# Editing an antibody Fv against a bacterial plasmid stabilization protein

The target was a bacterial plasmid stabilization protein, with the sequence: MKKVIFLPQAEQEMNQAAIFYDKHRQGLGREFLSMIKKGTDAISINPISYPIQRNGIRRILVGRFPYGIMYCDEEEQIVVIAVMHLHRAPDYWIHRVSEQASEYR

The starting Fv, numbered sequentially along each chain, was: VH: EVQLVESGGGLVQPGGSLRLSCAASEFSVDDYMMSWVRQAPGKGLEWVSVIDPADEISYADSVKGRFTISRDNSKNTLYLQMNSLRAEDTGVYYCARMERMAFDYWGQGTLVTVSS VL: DIQMTQSPSSLSASVGDRVTITCQASQDIISNLNWYQQKPGKAPKLLIFDANNLGTGVPSRFSASGSGTDFTFTISSLQPEDIATYYCHQTGSLPYTFGQGTRLEIK

Folding the sequences together gives this model.
């Protein structure tokens, strides 16, 4: 199982979504985070199972919520690039990938 | 065994109203994205409306202002209030649950006929 | 709105044939595409979600691929019970839209 880490922007997106759901209904944010945990556990076990989106970045869907986990499968770790609401622009996270890709040519 | 059972369809004149119900079992309607999808006789599928666990709602342009999606969590039931009905609203109306952005369970459908 | 165009509109094939249906989106939807089977008088049934994932209990003869705007659905060896209309469905943007359907018949 590979270690899963979150970029700061992805962690912020996850936390903001959980707060949004709790504000609507007590405990709904915890349910959202549980689905995120299930998603990250699944990609840690088999990171190549999920469709490539763009620039080699893959996505796993977050159960019953309209969210996806955008991630990069690296040699030693999995990096979560975004926790993305699916009705936002599909490529707003692409700049987050550029910094890591520039270290390898 | 997840089940969705629609009811409330029938024959109505143009300009009339109907309220469709969808009773769910084995899951809570307030925990999932829920949709109405319709199918005109002999035609394809058309998405009508969705409500998500945060009560965010969207409608197809063809029904905005005339149809209202809602749910009653105490009865575990999804509703579609249809007002100002038109002939082009005729069809079978399906209740559907969404998971992983796909309709994983569908009801049997209820027929709405709008005819003078 | 994103328009979904299926090809062909109808086809006939023999038991055991490989059947291919395509679906084209008017805009990039990445992998946000599903496939449903609908038999006459019945509700649709989910076969494939998120472009290429098999739904629970769906036979392995069904498969799908694609991303962006071009998607393919395949039945590797057609069975008599596969007579149905098949629909693609995009969820990349609201309003969600379906292809016009492909009617599959057995020769």
């Amino acid at each position: 199982m590979k270690k899963v880490i979150f970029l700061p922007q992805a962690e912020q997106e996850m936390n903001q979504a959980a707060i949004f759901y709790d504000k609507h209904r007590q405990g709904l944010g915890r349910e959202f985070l549980s689905m995120i945990k299930k998603g990250t556990d699944a990609i840690s076990i088999n990171p190549i199972s999920y469709p490539i989106q763009r620039n080699g970045i893959r996505r796993i869907l977050v159960g019953r919520f309209p969210y996806g986990i955008m991630y990069c499968d690296e040699e030693e770790q999995i990096v979560v690039i975004a926790v993305m609401h699916l009705h936002r622009a599909p490529d707003y996270w692409i700049h987050r990938v550029s910094e890591q890709a520039s270290e390898y040519r | 065994e997840v089940q969705l059972v629609e009811s409330g369809g029938g024959l109505v004149q143009p300009g009339g109203s109907l309220r469709l119900s969808c009773a769910a079992s084995e899951f809570s309607v307030d925990d999932y994205m829920m949709s109405w999808v319709r199918q005109a006789p002999g035609k394809g599928l058309e998405w009508v409306s969705v409500i998500d666990p945060a009560d965010e709602i969207s409608y197809a342009d063809s029904v905005k202002g005339r149809f209202t999606i809602s749910r009653d969590n105490s009865k575990n039931t999804l509703y579609l209030q249809m007002n100002s009905l038109r002939a082009e609203d005729t069809g079978v109306y399906y209740c559907a649950r969404m998971e992983r952005m796909a309709f994983d369970y569908w009801g049997q459908g209820t027929l709405v006929t709008v005819s003078s | 709105d994103i328009q979904m165009t299926q090809s062909p509109s109808s086809l006939s094939a023999s038991v055991g044939d490989r059947v291919t249906i395509t679906c084209q989106a008017s805009q990039d939807i990445i992998s946000n595409l599903n496939w449903y089977q609908q038999k006459p008088g019945k509700a649709p049934k989910l076969l494939i979600f998120d472009a290429n994932n098999l739904g629970t209990g769906v036979p392995s003869r069904f498969s799908a691929s694609g991303s962006g705007t071009d998607f393919t659905f395949t039945i590797s060896s057609l069975q008599p019970e596969d007579i149905a209309t098949y629909y693609c469905h995009q969820t990349g943007s609201l309003p969600y839209t379906f292809g016009q359907g492909t009617r599959l018949e057995i020769k």

All structures and outcomes described here are computed predictions, and none was checked by experiment.

## The CDR3 and CDR1 loops

The first mutant carried light-chain L94A. In the starting design, which served as the initial reference, Leu94 of CDR-L3 lay against target His87. The edit was predicted to weaken binding, so the reference stood. Ala94 made no steady contact with the target, and light-chain Tyr96 also stopped packing against His87. Heavy-chain Asp31 gained a salt bridge to target Arg64, evidently not enough to compensate. A methyl group was probably too short to cover the histidine ring.

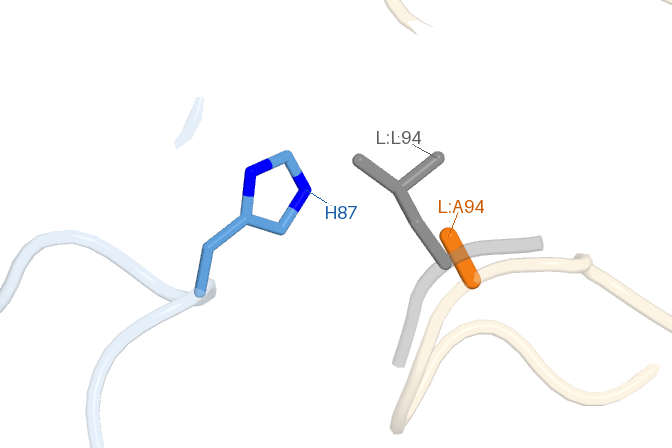
Light-chain L94A beside target His87, with the old side chain in gray, the new one in orange and target residues in blue. Each close-up shows one of several predicted models, with close polar atoms joined by dashes; the text follows the consensus of the predictions, so the two can differ.

Heavy-chain E99R reversed the charge of a CDR-H3 glutamate that rested against target Gly63. The computed verdict was a loss, and the edit was dropped. The mutant could not be placed on the target with confidence, so its contacts are unknown. Repulsion from nearby target Arg64 is a plausible cause, but only a conjecture.

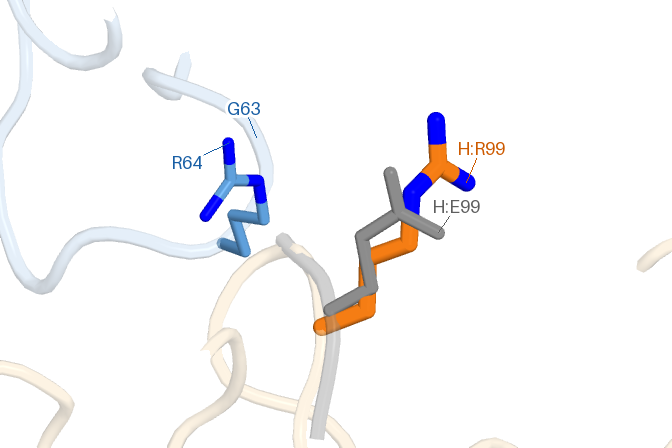
Heavy-chain E99R with target Gly63 and Arg64.

Light-chain I30M altered CDR-L1, where Ile30 packed against target Gln53 and Pro90. With this edit the Fv was expected to bind more tightly, and the mutant became the reference. Met30 touched the same two residues, so the contacts alone did not explain the gain. An unbranched, flexible side chain may have settled more easily against these loops than isoleucine did.

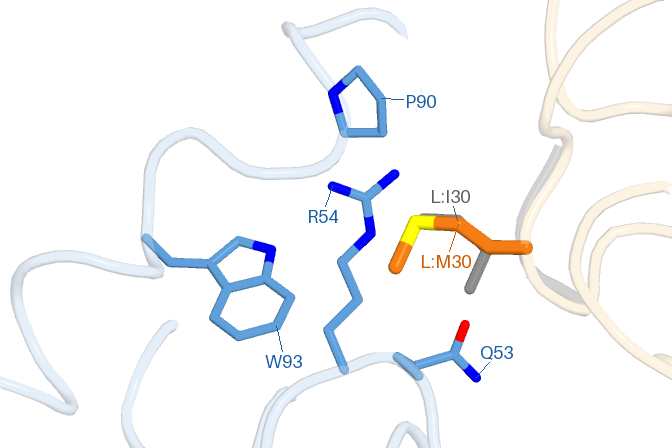
Light-chain I30M among target Gln53, Arg54, Pro90 and Trp93.

Heavy-chain Y32H exchanged one ring for another in CDR-H1, where Tyr32 lay along target Arg64. Predicted affinity seemed essentially intact, and the reference kept its tyrosine. His32 still packed against Arg64, now joined by heavy-chain Glu99. Either flat ring could apparently support the arginine, with no need for the tyrosine hydroxyl.

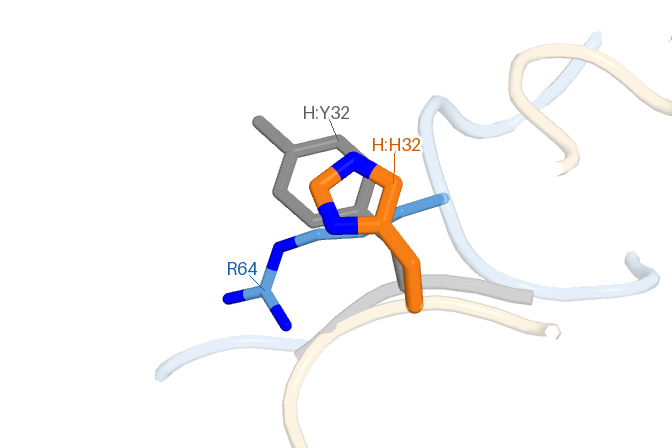
Heavy-chain Y32H next to target Arg64.

Heavy-chain R100N returned to CDR-H3. Arg100 packed against target Leu61 and Gly63, and its main chain was hydrogen-bonded to that of Gly63. The edit improved predicted binding and was carried forward. Asn100 retained the Leu61 contact and the main-chain bond, and although it no longer packed on Gly63, its side chain formed another hydrogen bond to that residue's backbone. Glycine leaves its backbone accessible, which probably suited a short amide. Removing a positive charge near the target's arginines may also have helped.

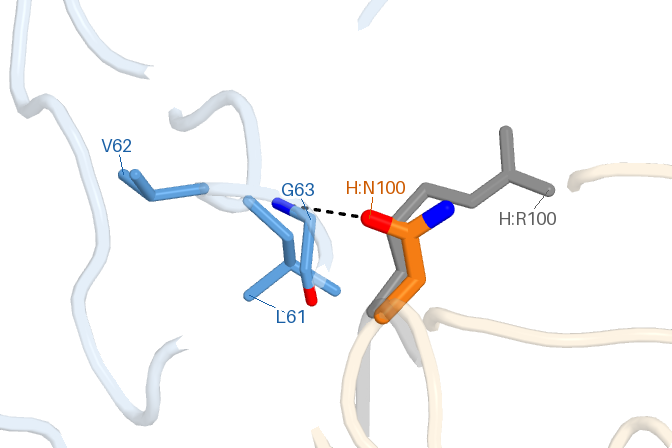
Heavy-chain R100N alongside target Leu61, Val62 and Gly63.

## The His24–Arg25 region and the loops at Pro66 and His87

Heavy-chain D30E lengthened an acidic side chain in CDR-H1. Asp30 held target Arg25 through a salt bridge and a backbone hydrogen bond. The modelled verdict was neutral, leaving the reference unchanged. Glu30 kept the salt bridge and packed against Arg25, but the backbone bond was absent, as was the bridge from heavy-chain Asp31 to target Arg64. The long, flexible arginine could presumably meet either acid.

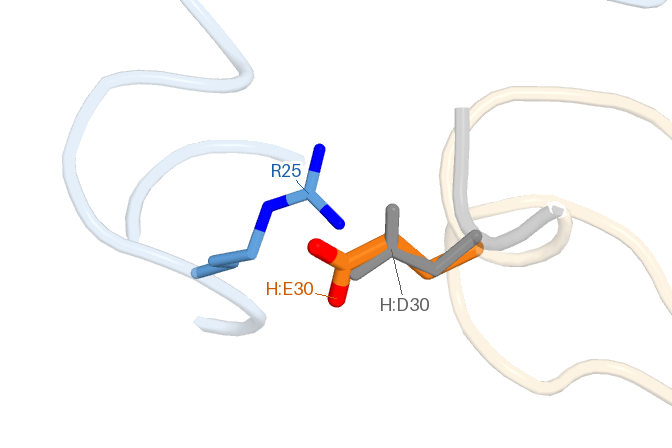
Heavy-chain D30E facing target Arg25.

Heavy-chain D30Y removed the charge from the same aspartate, the salt-bridge partner of target Arg25. With tyrosine there, the Fv was expected to bind about as tightly, and Asp30 again stayed. Tyr30 kept the backbone hydrogen bond and packed against Arg25 in place of the bridge. Elsewhere, heavy-chain Asp31 lost its bridge to target Arg64, and heavy-chain Pro53 its backbone bond to target His24. Position 30 evidently did not need a charge, perhaps because an aromatic ring is also a reasonable partner for arginine.

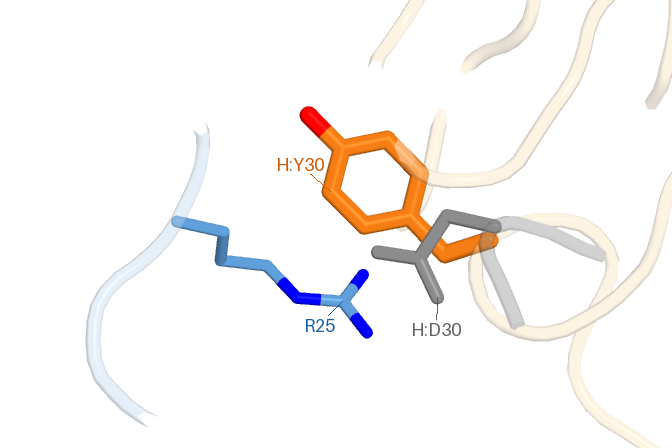
Heavy-chain D30Y facing target Arg25.

Heavy-chain D52N neutralized a CDR-H2 aspartate that only grazed target Pro66. The edit appeared to diminish computed affinity and was discarded. Asn52 had no persistent target contact, and the bridge between heavy-chain Asp31 and target Arg64 disappeared. That bridge had also vanished in neutral mutants, so the contacts offered little explanation. Asp52 may have helped to shape its loop or to complement the positively charged surface nearby.

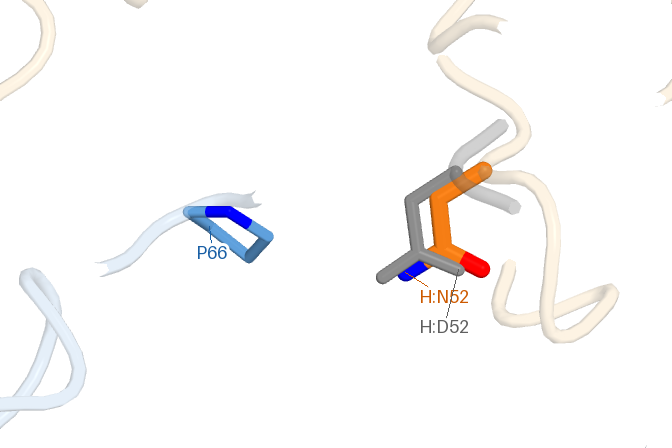
Heavy-chain D52N near target Pro66.

Light-chain G92T added a side chain in CDR-L3, where Gly92 made only marginal contact with target Leu86 and His87. This made the Fv a poorer binder in the prediction, and glycine was retained. Thr92 brushed Leu86 alone, a change too small to account clearly for the result. Threonine branches at its β-carbon and restricts the backbone, which may have suited this loop badly.

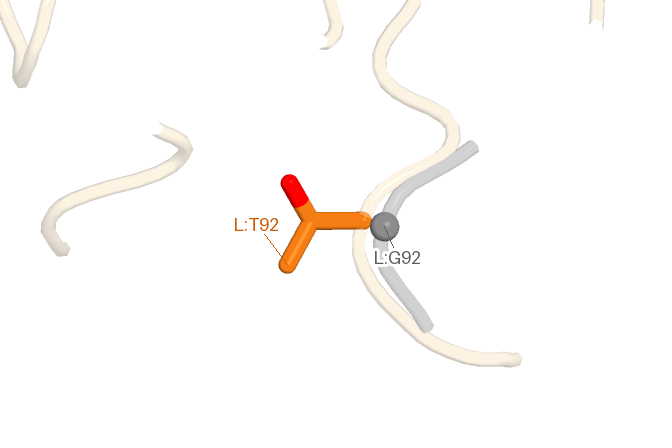
Light-chain G92T, with no target residue close enough to be drawn.

Heavy-chain P53I replaced the CDR-H2 proline, whose one steady interaction in the reference was a backbone hydrogen bond to target His24. The predicted verdict was a gain, and this mutant became the reference. Ile53 preserved that bond and packed against target Leu28, Arg64 and Phe65, although heavy-chain Asp31 lost its bridge to Arg64. Leucine, phenylalanine and the aliphatic stem of arginine together offer a hydrophobic patch, which isoleucine probably filled better than the compact proline ring.

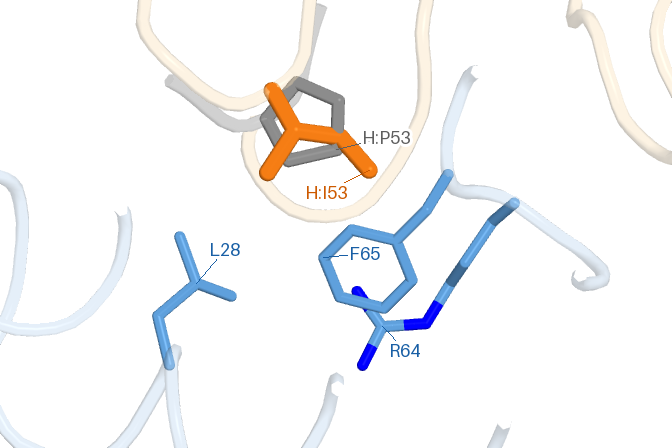
Heavy-chain P53I with target Leu28, Arg64 and Phe65.

## CDR-L2, CDR-L3 and the Arg25 edge

Light-chain D50W + N53Y put two aromatic residues into CDR-L2. Asp50 formed a salt bridge with target Arg59 and packed against Leu61, while Asn53 just reached target Pro51. With both edits the Fv was expected to bind far less tightly, and neither was kept. Trp50 lay against target Tyr50, Pro51, Ile60 and Leu61, and Tyr53 packed on Pro51 and hydrogen-bonded to the backbone of Ser49. However, Arg59 lost both its salt bridge and its hydrogen bond from light-chain Ser31. The added packing probably could not repay the loss of polar partners for that arginine, though the two edits could not be judged separately.

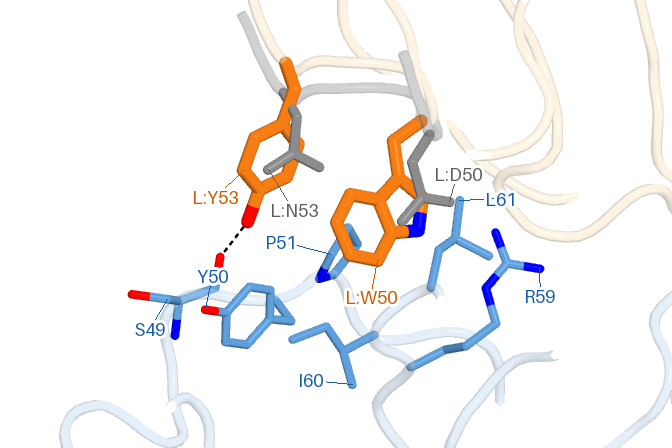
Light-chain D50W + N53Y with target Ser49, Tyr50, Pro51, Arg59, Ile60 and Leu61.

Light-chain G92L revisited the glycine at the fringe of target Leu86 and His87. The edit seemed to leave modelled affinity intact and was not adopted. Leu92 only skimmed those residues and Pro90. Light-chain Met30 picked up target Arg54 and heavy-chain Asp31 regained its bridge to Arg64, while light-chain Ser31 lost a backbone bond to target Gln53. Since the larger leucine was tolerated, threonine's penalty more likely arose from its branching or polarity than from size.

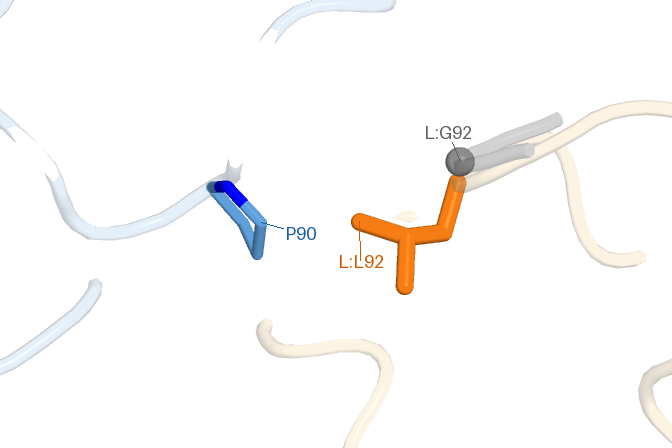
Light-chain G92L near target Pro90.

Light-chain N53Q + L94F changed two loops at once, at the asparagine barely in reach of target Pro51 and the leucine resting on target His87. The pair was predicted to improve binding, and both edits entered the reference. Light-chain Gln53 hydrogen-bonded to the backbone of target Ser49 and packed against Tyr50, while Phe94 maintained the His87 contact. Light-chain Thr91 also gained a backbone bond to His87, light-chain Met30 reached target Trp93, and heavy-chain Met101 met target Leu61. Glutamine's longer reach and phenylalanine's broad face could each have contributed, but neither was tested alone.

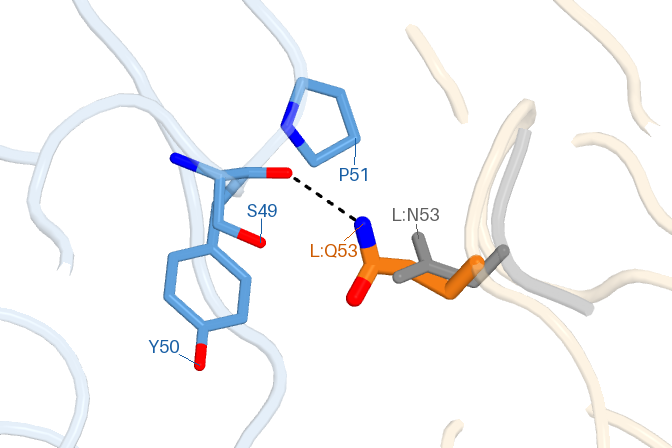
Light-chain N53Q with target Ser49, Tyr50 and Pro51.

Heavy-chain D30E was then tried in this new background, where Asp30 still made its salt bridge and backbone bond to target Arg25. The computed verdict was neutral once more, and the reference stood. Glu30 kept both interactions this time and added packing against Arg25, while light-chain Met30 lost touch with target Trp93. The repeat supported the view that this position was permissive.

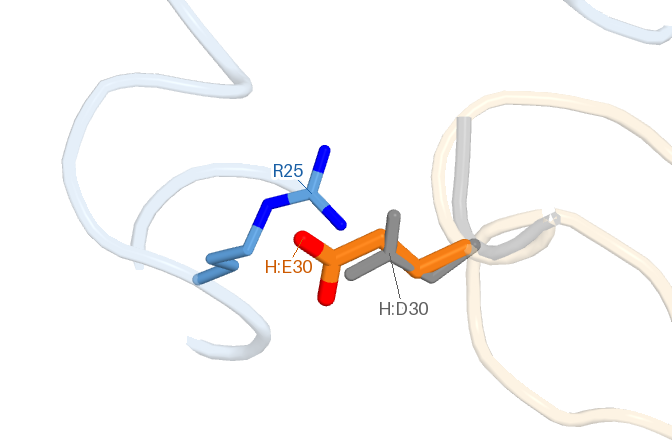
Heavy-chain D30E beside target Arg25.

Light-chain S93N enlarged a CDR-L3 serine that scarcely contacted target His87. The mutant was expected to bind about as tightly as the reference, which therefore kept Ser93. Asn93 was equally peripheral, and the contact between light-chain Met30 and target Trp93 again dropped out. Neither small polar residue seemed to engage the target enough to matter.

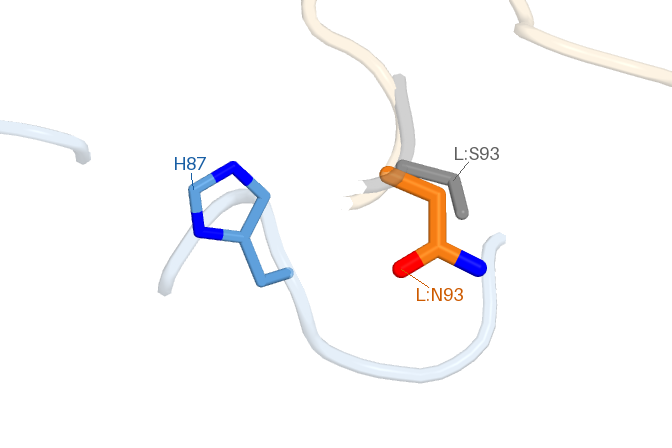
Light-chain S93N near target His87.

## Around target Arg59 and Phe65

Light-chain S31T + D50N altered two partners of target Arg59. Ser31 hydrogen-bonded to Arg59, held target Gln53 through side-chain and backbone bonds, and packed on Pro51. Asp50 supplied the salt bridge and touched target Pro51 and Leu61. The pair seemed to preserve predicted affinity and was not carried forward. Thr31 kept all of serine's interactions and added packing against target Gln53, while Asn50 retained its packing and replaced the bridge with a hydrogen bond. Light-chain Gln53 lost its bond to target Ser49, and light-chain Met30 its Trp93 contact. At least alongside Thr31, Arg59 appeared to accept a neutral hydrogen-bonding partner in place of an acid.

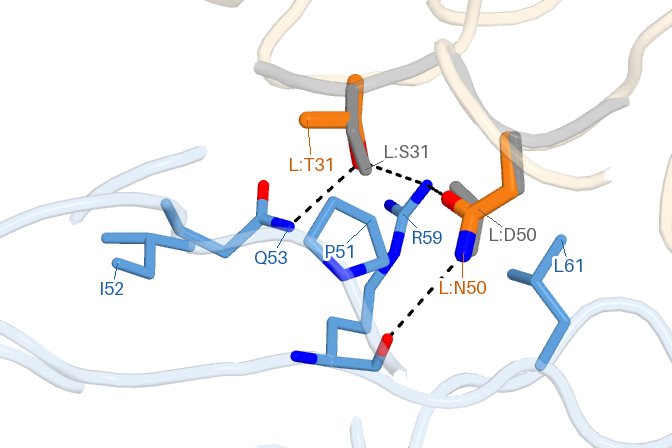
Light-chain S31T + D50N with target Pro51, Ile52, Gln53, Arg59 and Leu61.

Light-chain S31K introduced a long, positive side chain in place of the serine bonded to target Gln53 and Arg59. The edit worsened modelled binding, so Ser31 remained. Lys31 packed against target Pro51 and Gln53 but made none of the hydrogen bonds. Light-chain Met30 also lost target Met70 and Trp93, and heavy-chain Met101 lost target Leu61. Unlike threonine, lysine offered no hydroxyl, and its charge was probably unwelcome beside Arg59.

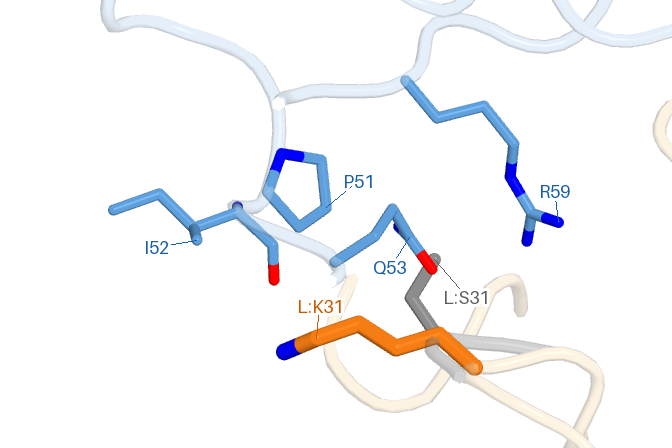
Light-chain S31K with target Pro51, Ile52, Gln53 and Arg59.

Heavy-chain I53W + light-chain S31A paired an enlargement with a truncation. Ile53 packed against target Leu28, Arg64 and Phe65 and made a backbone bond to His24, while Ser31 bonded to target Gln53 and Arg59. The predicted verdict was a loss, and the reference was retained. Trp53 kept isoleucine's packing partners and reached target Tyr21, but lost the His24 bond, and heavy-chain Asp55 let go of His24 altogether. Ala31 kept only the Pro51 contact and the backbone bond to Gln53, and light-chain Met30 traded target Met70 for Arg54. Tryptophan may have pushed CDR-H2 away from His24, the missing hydroxyl may have been costly, or both.

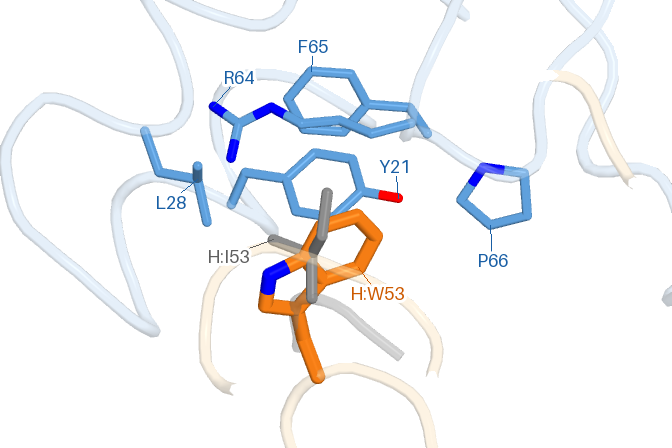
Heavy-chain I53W with target Tyr21, Leu28, Arg64, Phe65 and Pro66.

## What the target wants from a binder

The best design combined heavy-chain P53I + R100N with light-chain I30M + N53Q + L94F. It was predicted to bind far better than the starting Fv, with a confidently modelled interface. Its sequence was: VH: EVQLVESGGGLVQPGGSLRLSCAASEFSVDDYMMSWVRQAPGKGLEWVSVIDIADEISYADSVKGRFTISRDNSKNTLYLQMNSLRAEDTGVYYCARMENMAFDYWGQGTLVTVSS VL: DIQMTQSPSSLSASVGDRVTITCQASQDIMSNLNWYQQKPGKAPKLLIFDANQLGTGVPSRFSASGSGTDFTFTISSLQPEDIATYYCHQTGSFPYTFGQGTRLEIK

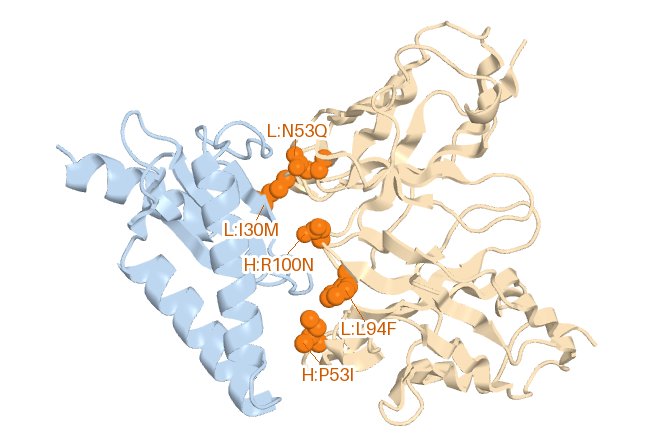
The whole final complex, with the target in pale blue, the binder in pale orange and side chains that differ from the start as orange spheres.

On the heavy chain, the predictions favored a medium-sized hydrophobic residue at position 53, covering target Leu28, Arg64 and Phe65 while CDR-H2 stayed bonded to His24. They also favored a short amide at position 100 for the backbone of target Gly63, and retention of the acids Asp52 and Glu99. Heavy-chain positions 30 and 32 tolerated the alternatives tried.

On the light chain, they favored methionine at position 30, a small hydroxyl-bearing residue at 31 for target Gln53 and Arg59, and a compact hydrogen-bond acceptor at 50 for Arg59. Position 94 needed enough nonpolar bulk to cover target His87, and phenylalanine there was favored together with glutamine at 53, which reached the backbone of target Ser49.

The predictions argued against new positive charges near the target's arginines, alanine at light-chain 94 and threonine at light-chain 92. Both mutants that introduced tryptophan also fared worse, although each carried a second edit. They suggest avoiding extra packing that comes at the cost of the polar contacts to target His24 and Arg59.